The target was a peptidylprolyl isomerase with the sequence: MSAQLEKKVLTPGDGVTKPQAGKKVTVHYDGRFPDGKQFDSSRSRGKPFQFTLGAGEVIKGWDQGVATMTLGEKALFTIPYQLAYGERGYPPVIPPKATLVFEVELLAV

The starting nanobody, numbered sequentially along its chain, was: QLQLVESGGGLVQAGGSMRLSCAASRNILDYPMGWHRQAPGKQRELVAKIIMSLTDYADSVKGRFTISRDNTKNTVYLQMNSLKVEDTAVYYCAAYDVGRSTTYWGQGTQVTVSS

Folding the sequences together gives this model.
Amino acid sequence: MSAQLEKKVLTPGDGVTKPQAGKKVTVHYDGRFPDGKQFDSSRSRGKPFQFTLGAGEVIKGWDQGVATMTLGEKALFTIPYQLAYGERGYPPVIPPKATLVFEVELLAV
Amino acid sequence: QLQLVESGGGLVQAGGSMRLSCAASRNILDYPMGWHRQAPGKQRELVAKIIMSLTDYADSVKGRFTISRDNTKNTVYLQMNSLKVEDTAVYYCAAYDVGRSTTYWGQGTQVTVSS
Repeated sequence: MSAQLEKKVLTPGDGVTKPQAGKKVTVHYDGRFPDGKQFDSSRSRGKPFQFTLGAGEVIKGWDQGVATMTLGEKALFTIPYQLAYGERGYPPVIPPKATLVFEVELLAV
Repeated sequence: QLQLVESGGGLVQAGGSMRLSCAASRNILDYPMGWHRQAPGKQRELVAKIIMSLTDYADSVKGRFTISRDNTKNTVYLQMNSLKVEDTAVYYCAAYDVGRSTTYWGQGTQVTVSS
């Protein structure tokens, strides 16, 4: 029923440079469960994460959320499981029906 | 392409110990990692996982098995103590690329526990 992406801007971007569907974007991210436990981070690996926007390479919440950002923006996305890993999750890391919280920083478009 | 190579398996008597190693190629540091096993005729099952600094284990191996990571050697270990015949299986190392929903598997190493 309530499959809505929630966004909170932490640091504004430039307001003008937008990522384009079908093009590579580069982000840093931290992924946590609602209780604050971290399950993944590009920052702890020291390597930004790249993906093709809107191509289904990442969970739906990322394709939707990152599309709303501008260059340099840092945002907190709360992603219901329907827009994340669904009823199955991604065992053994993401349990079934998990709501996920991602802090995402748009580094390049 | 990410590659994982397990080593350290073999034959061991019940009650004994064995350490498995999983050497990763580049770009695996700090990935969520796990050890799975598959006994003959059974489904592959998770044995141990390490996510960031947190570890967790299947109930059947708690207190006997320990997963650890050495980032300087790009290697994940499974220390197996108090081995039982039921632990006989092919053991697989896994790395979980959560962002791409992709799991990388090693080719496996056989562990055989004799009574």

All structures and changes in binding described here were predicted by computation, and none was measured experimentally.

## Asp97Ala

The first mutant removed the carboxylate of Asp97, a residue in the binder's CDR3 that only grazed target Phe49 and Tyr90. Computed binding went down relative to the starting design, which remained the incumbent. The mutant could not be placed reliably on the target, and the sparse contacts of the aspartate did not explain the loss.

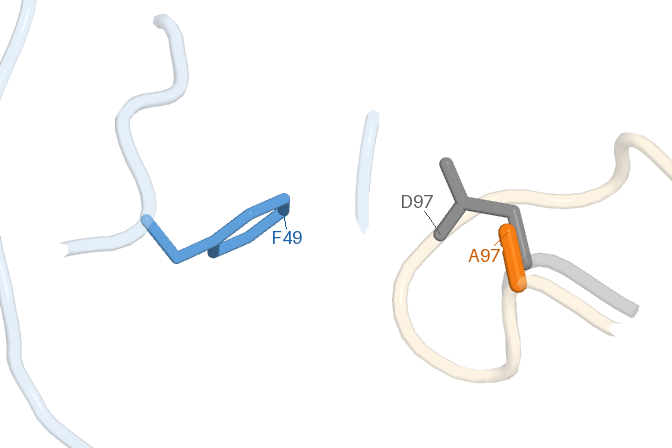
Asp97Ala beside target Phe49, with the old side chain in gray, the new one in orange and the target in blue. In every panel, a dashed line is a polar contact in that particular model; some don't hold up in repeat predictions, and the text doesn't count them.

## Ile51Trp

In CDR2, tryptophan replaced Ile51, which rested against target Phe39 and Val93. The mutant was expected to be a much weaker binder. No dependable binding mode emerged, possibly because the indole was too large for the space between these hydrophobic residues.

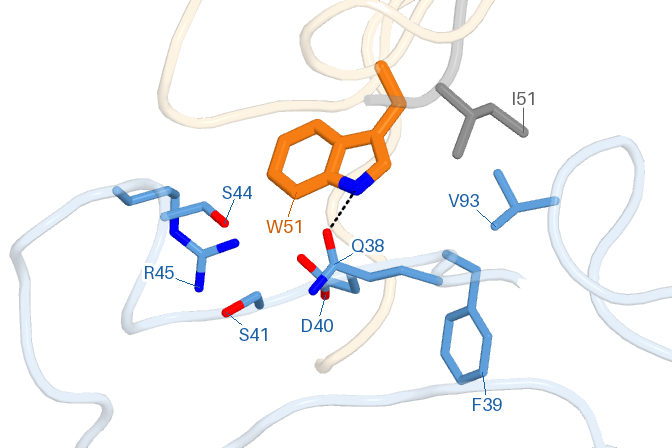
Ile51Trp with target Gln38 to Ser41, Ser44, Arg45 and Val93.

## Thr102Pro

Binder Thr102, in CDR3, made a backbone hydrogen bond to target Tyr90 and was changed to proline. The calculation strongly disfavored this mutation and left the geometry of the complex uncertain. Proline lacks an amide hydrogen and restricts the main chain, either of which could have disrupted that bond.

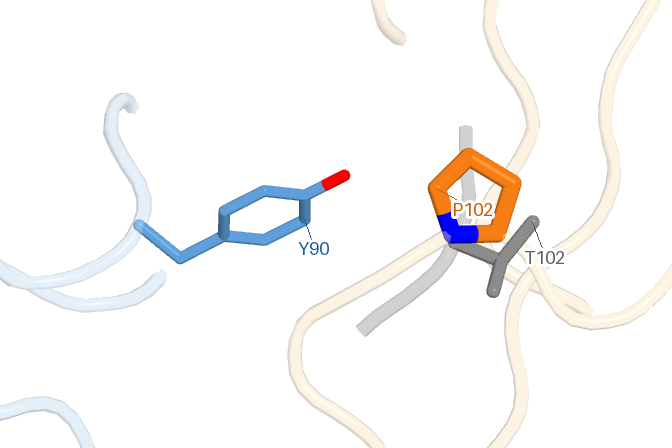
Thr102Pro beside target Tyr90.

## Tyr96Arg

Arginine was substituted for CDR3 Tyr96, whose ring lay against the target loop residues Tyr90, Pro92 and Val93. Predicted affinity fell sharply. There was no trustworthy model of the new contacts, but a flexible, charged side chain probably suited this largely nonpolar surface poorly.

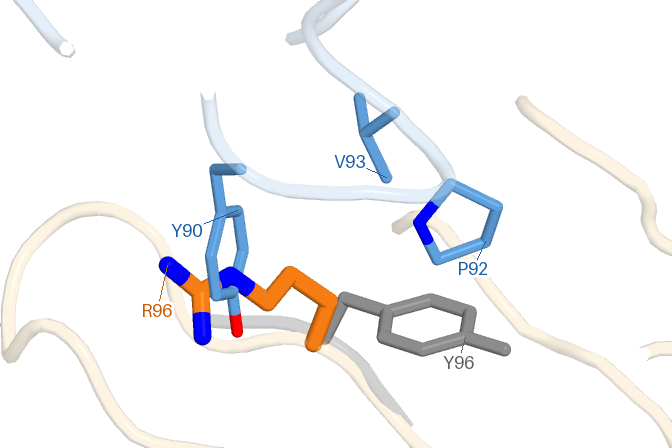
Tyr96Arg, superimposed on the incumbent's pose, with target Tyr90, Pro92 and Val93.

## Tyr96Leu/Asp97Lys/Ser101Phe

This CDR3 mutant altered Tyr96 and Asp97 again, along with Ser101, which made only glancing contact with target Tyr85 and Tyr90. It was a far poorer predicted binder, so the starting design was kept. With simultaneous changes and no reliable structure, the loss could not be assigned to any one mutation.

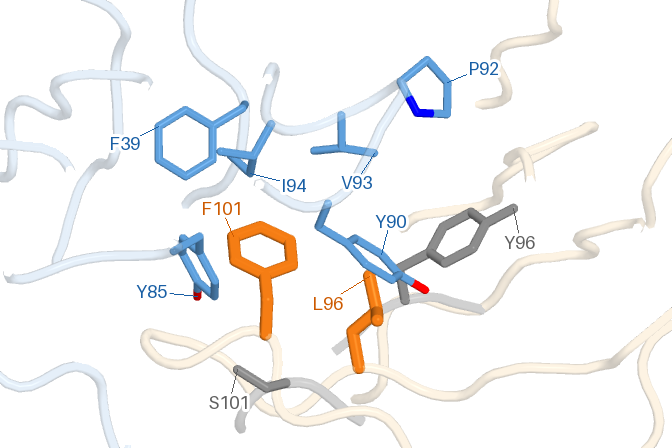
Ser101Phe and Tyr96Leu with target Phe39, Tyr85, Tyr90 and Pro92 to Ile94.

## Ser101Arg

Binder Ser101, at the fringe of target Tyr85 and Tyr90, was next changed on its own to arginine. The mutation was expected to enhance affinity, and the mutant became the incumbent. Arg101 lay against target Tyr85 and formed hydrogen bonds to the backbone of Gly56 and Val58. Its length and its guanidinium donors probably let it engage a target loop beyond the reach of serine.

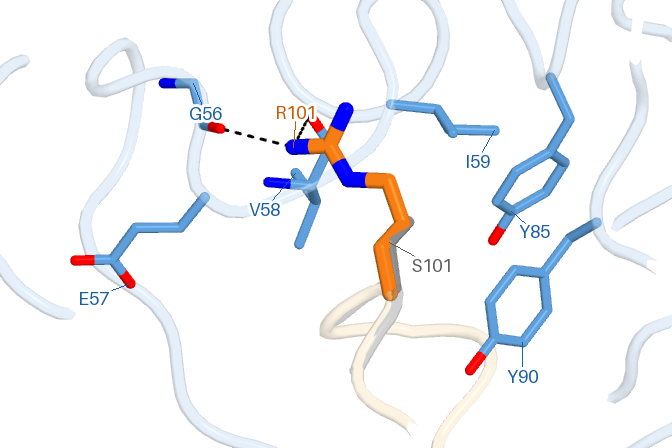
Ser101Arg with target Gly56 to Ile59, Tyr85 and Tyr90.

## Gly99Met

Methionine replaced Gly99 of CDR3, which had only brushed target Asp40, Phe49, Glu57, Val58 and Tyr85. Computed binding went up substantially, and the mutation was carried forward. Met99 nestled among target Tyr29, Phe49, Trp62 and Phe102, suggesting that its flexible, nonpolar side chain filled an aromatic pocket that glycine had left empty. Other contacts also shifted: binder Leu29 reached target Ser44, for example, while binder Pro32 lost contact with target Val93.

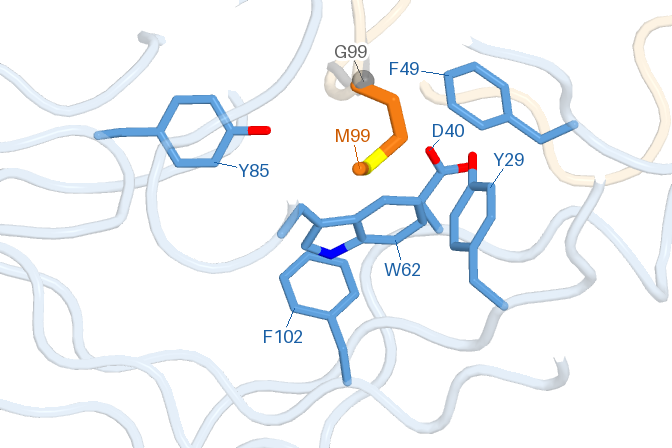
Gly99Met among target Tyr29, Asp40, Phe49, Trp62, Tyr85 and Phe102.

## Met52His

Met52 of CDR2, which lay on target Gln38 and Phe39, was exchanged for histidine. Predicted binding was essentially unchanged, and methionine stayed. His52 formed a hydrogen bond to Gln38 but no longer packed against Phe39, so a polar gain may have offset a nonpolar loss.

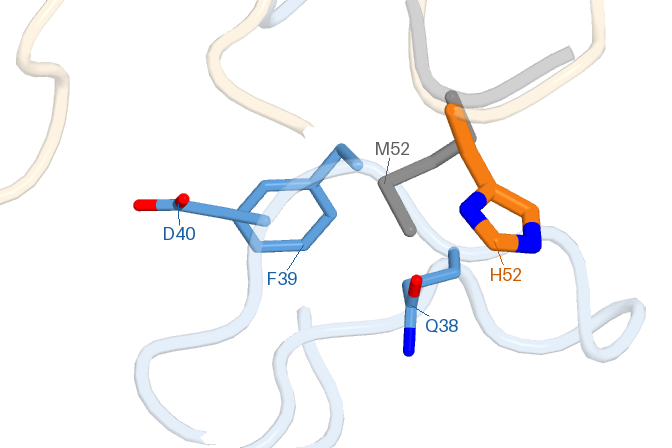
Met52His with target Gln38, Phe39 and Asp40.

## Tyr31Arg

In CDR1, Tyr31 leaned on target Arg45 and was itself changed to arginine. The calculation showed no clear preference, and the incumbent was retained. Arg31 brought a positive charge close to Arg45, a likely cost that may have been balanced by binder Pro32 gaining contacts with target Asp40 and Val93.

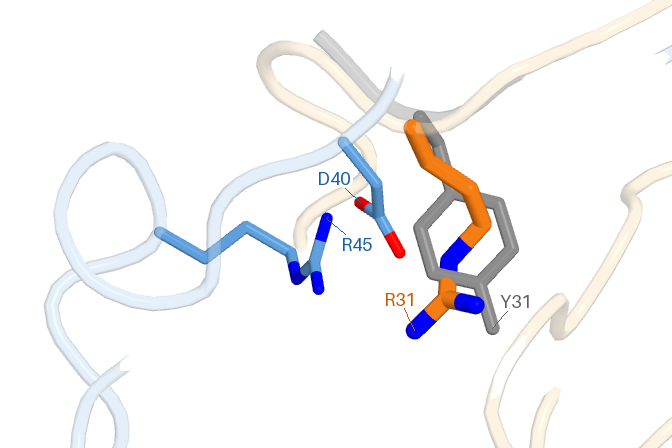
Tyr31Arg with target Asp40 and Arg45.

## Thr103Ser

Serine replaced CDR3 Thr103, which was hydrogen-bonded to target Tyr90 through both backbone and side chain. Computed binding held level, and the mutation was not adopted. Ser103 kept only the side-chain bond, suggesting that the hydroxyl common to both residues was sufficient here.

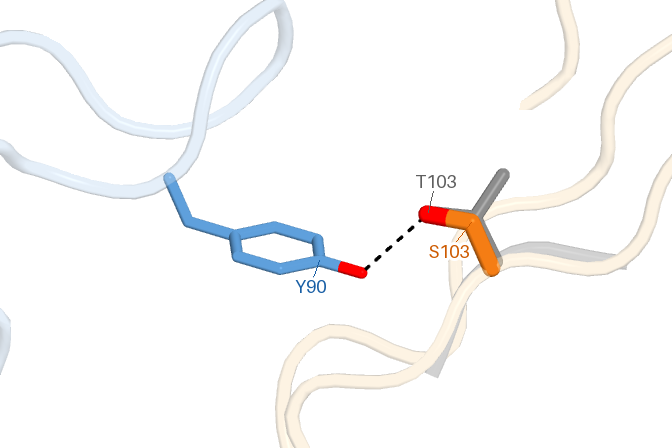
Thr103Ser beside target Tyr90.

## Leu29Asn/Tyr31Arg/Thr102Lys

This mutant changed binder Leu29 and Tyr31, which touched target Ser44 and Arg45 respectively, together with Thr102, whose backbone bonded to target Tyr90. It was a better predicted binder and became the incumbent. Asn29 stayed against Ser44, formed a hydrogen bond to its backbone, and bonded to Arg45 through its own main chain. Arg31 packed against Arg45 despite their like charges, and Lys102 preserved the bond to Tyr90. The new hydrogen bonds offered a plausible explanation, particularly as Tyr31Arg alone had been neutral, but no mutant isolated the contribution of Asn29 or Lys102.

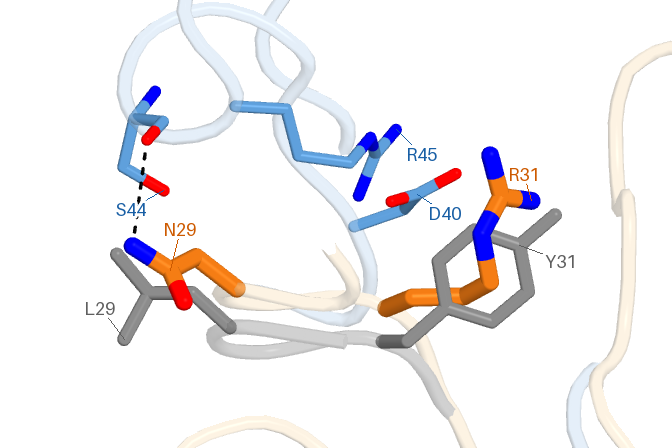
Leu29Asn and Tyr31Arg with target Asp40, Ser44 and Arg45.

## Lys102Arg

The binder's new Lys102, linked by its backbone to target Tyr90, was changed to arginine. Expected affinity was about the same, so lysine was kept. The bond persisted, as it had with threonine and lysine, implying that this position depended mainly on a backbone arrangement that proline could not provide.

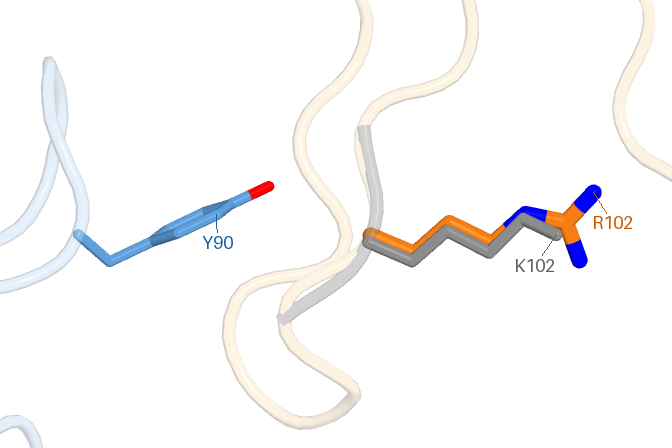
Lys102Arg beside target Tyr90.

## Arg31Tyr/Ile51Phe/Val98Ile

Binder Arg31, next to target Arg45, reverted to tyrosine while Ile51 and Val98 were enlarged. Both of these touched target Phe39 and Val93, and Val98, in CDR3, also contacted Tyr85, Tyr90 and Ile94. The combination was expected to reduce affinity greatly and was set aside. Phe51 lay along target Gln38 to Ser41 and lost Val93, Ile98 traded Phe39 for Asp40, and binder Asn29 lost its hold on target Ser44. Crowding near Phe39 would be consistent with the result for Ile51Trp, although the individual effects could not be separated.

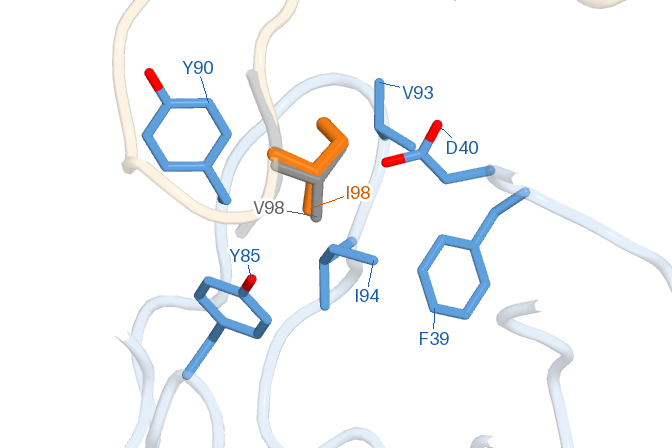
Val98Ile with target Phe39, Asp40, Tyr85, Tyr90, Val93 and Ile94.

## Asn27Thr

Threonine replaced CDR1 Asn27, which touched target Arg45 and formed a hydrogen bond to its backbone. The mutant was a comparable predicted binder and did not displace the incumbent. Thr27 retained the packing without the bond, which therefore seemed to contribute little.

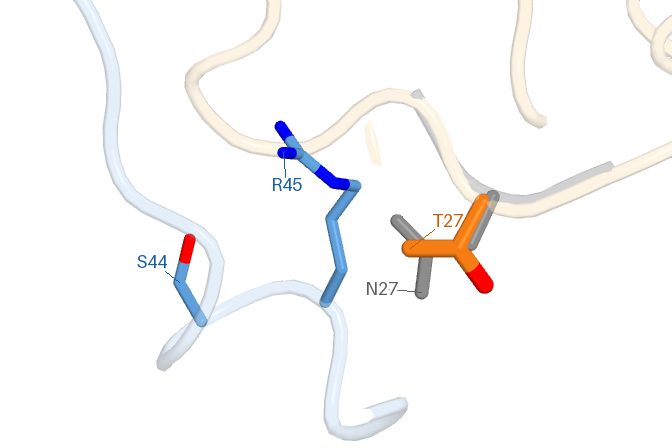
Asn27Thr with target Ser44 and Arg45.

## Val98Ala/Met99Gln/Arg100Lys

These mutations spanned the middle of CDR3, where Val98 sat among target Phe39, Tyr85, Tyr90, Val93 and Ile94, Met99 occupied the aromatic pocket, and Arg100 contacted target Phe49 and the Gln50 backbone. Computed binding dropped steeply, and the incumbent stood. The nanobody adopted a different pose, in which Ala98 touched only Tyr85 and Lys100 had no persistent partner. Gln99 lay outside the pocket, hydrogen-bonded to target Asp63 and the Val58 backbone. Loss of hydrophobic anchoring was a likely cause, though it could not be traced to a single mutation.

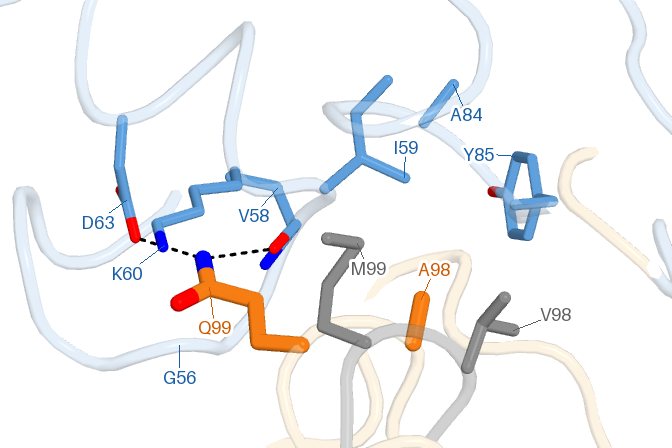
Met99Gln and Val98Ala, with the old binder superimposed on the new pose, near target Gly56, Val58, Ile59, Lys60, Asp63 and Tyr85.

## Asp30Leu/Arg31Lys/Met52His

Before these mutations, binder Asp30 was hydrogen-bonded to target Ser44, Arg31 rested on target Arg45, and Met52 covered target Gln38 to Asp40. The mutant was disfavored by the calculation and was not kept. Leu30 touched Ser44 without bonding to it, Lys31 remained near the charge of Arg45 without packing against it, and His52 engaged only Gln38. Because Met52His alone had been neutral in an earlier incumbent, the CDR1 changes were the likelier cause.

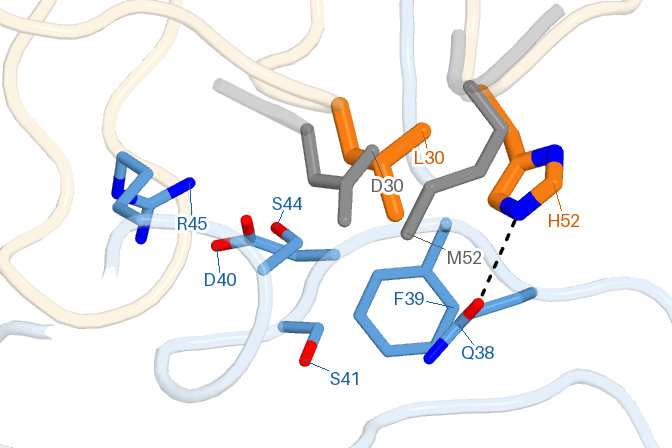
Asp30Leu and Met52His with target Gln38 to Ser41, Ser44 and Arg45.

## Arg26Asp

This mutation reversed the charge of CDR1 Arg26, which sat near the positively charged target Lys47. Predicted affinity hardly moved, and arginine was retained. Asp26 did form a salt bridge with Lys47, so the contacts alone did not account for the result, although ion pairs exposed to water often contribute little.

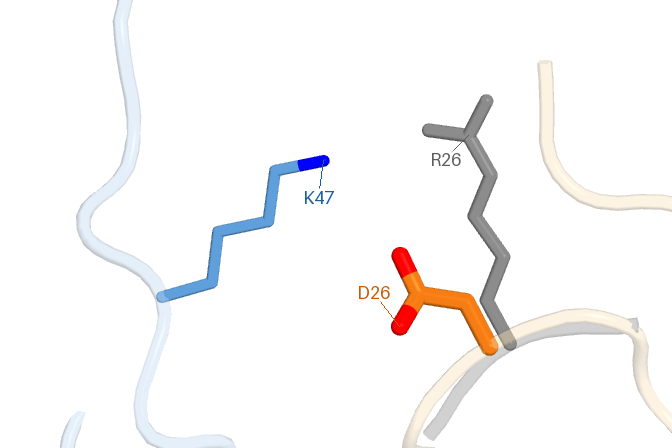
Arg26Asp beside target Lys47.

## Asn29Pro/Arg31Gln/Tyr96Leu

Binder Asn29 and Arg31, which engaged the target helix at Ser44 and Arg45, were mutated along with Tyr96, which lay on target Tyr90, Pro92 and Val93. The result was expected to be a weaker binder than the incumbent. Pro29 touched Arg45 but made none of the asparagine's hydrogen bonds, and Gln31 scarcely reached Arg45. Binder Asn27 and Pro32 also lost packing, whereas Leu96 kept the tyrosine's partners. This pattern pointed to a loosened CDR1 without excluding a cost at position 96.

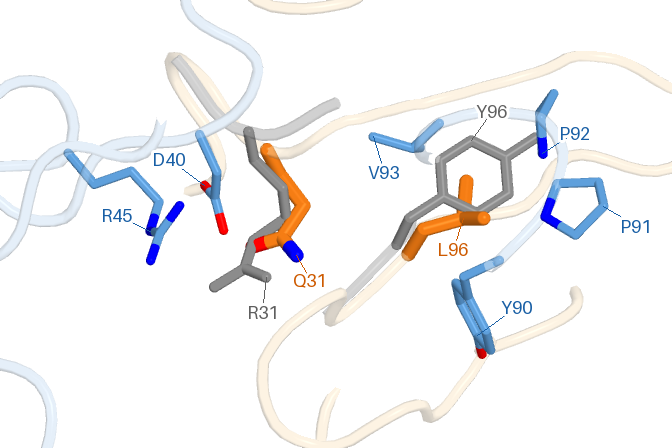
Tyr96Leu and Arg31Gln with target Asp40, Arg45 and Tyr90 to Val93.

## The final design and the preferences of the target

The best design carried Leu29Asn/Tyr31Arg/Gly99Met/Ser101Arg/Thr102Lys and was expected to be a much stronger binder than the starting nanobody. Its sequence was: QLQLVESGGGLVQAGGSMRLSCAASRNINDRPMGWHRQAPGKQRELVAKIIMSLTDYADSVKGRFTISRDNTKNTVYLQMNSLKVEDTAVYYCAAYDVMRRKTYWGQGTQVTVSS

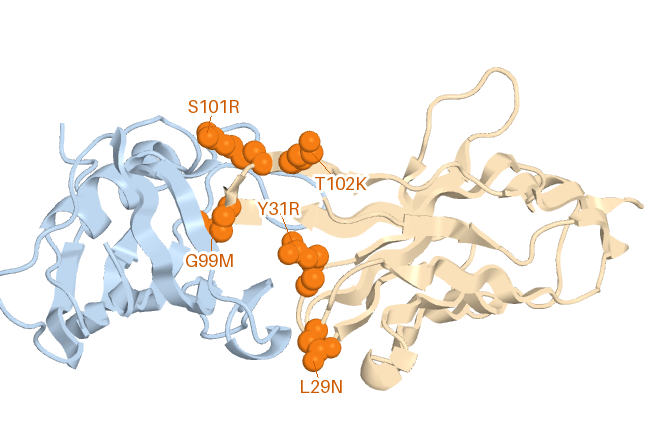
The final complex, with the target in pale blue, the binder in pale orange and the side chains that differ from the start as orange spheres.

The predictions favored an interface centered on the binder's CDR3. The largest gain came from methionine at position 99, in the pocket formed by target Tyr29, Phe49, Trp62 and Phe102, and another came from arginine at 101, reaching the target backbone at Gly56 and Val58. Around them, the preferred binder kept compact aliphatic residues at 51 and 98, tyrosine at 96, aspartate at 97 and arginine at 100, with positions 102 and 103 hydrogen-bonded to target Tyr90. In CDR1, the favored combinations had small polar residues, Asn29 and Asp30, bonding to the target helix at Ser44 and Arg45.

The calculations tolerated the single substitutions tried at binder positions 26, 27, 31, 52 and 103, where neither a new hydrogen bond nor a salt bridge guaranteed a gain. They argued against tryptophan at 51, arginine at 96, alanine at 97 and proline at 102. On the less direct evidence of combined mutations, they also disfavored adding bulk at 51 and 98, making the 98–99 segment less hydrophobic, and removing the hydrogen bonds at 29 and 30.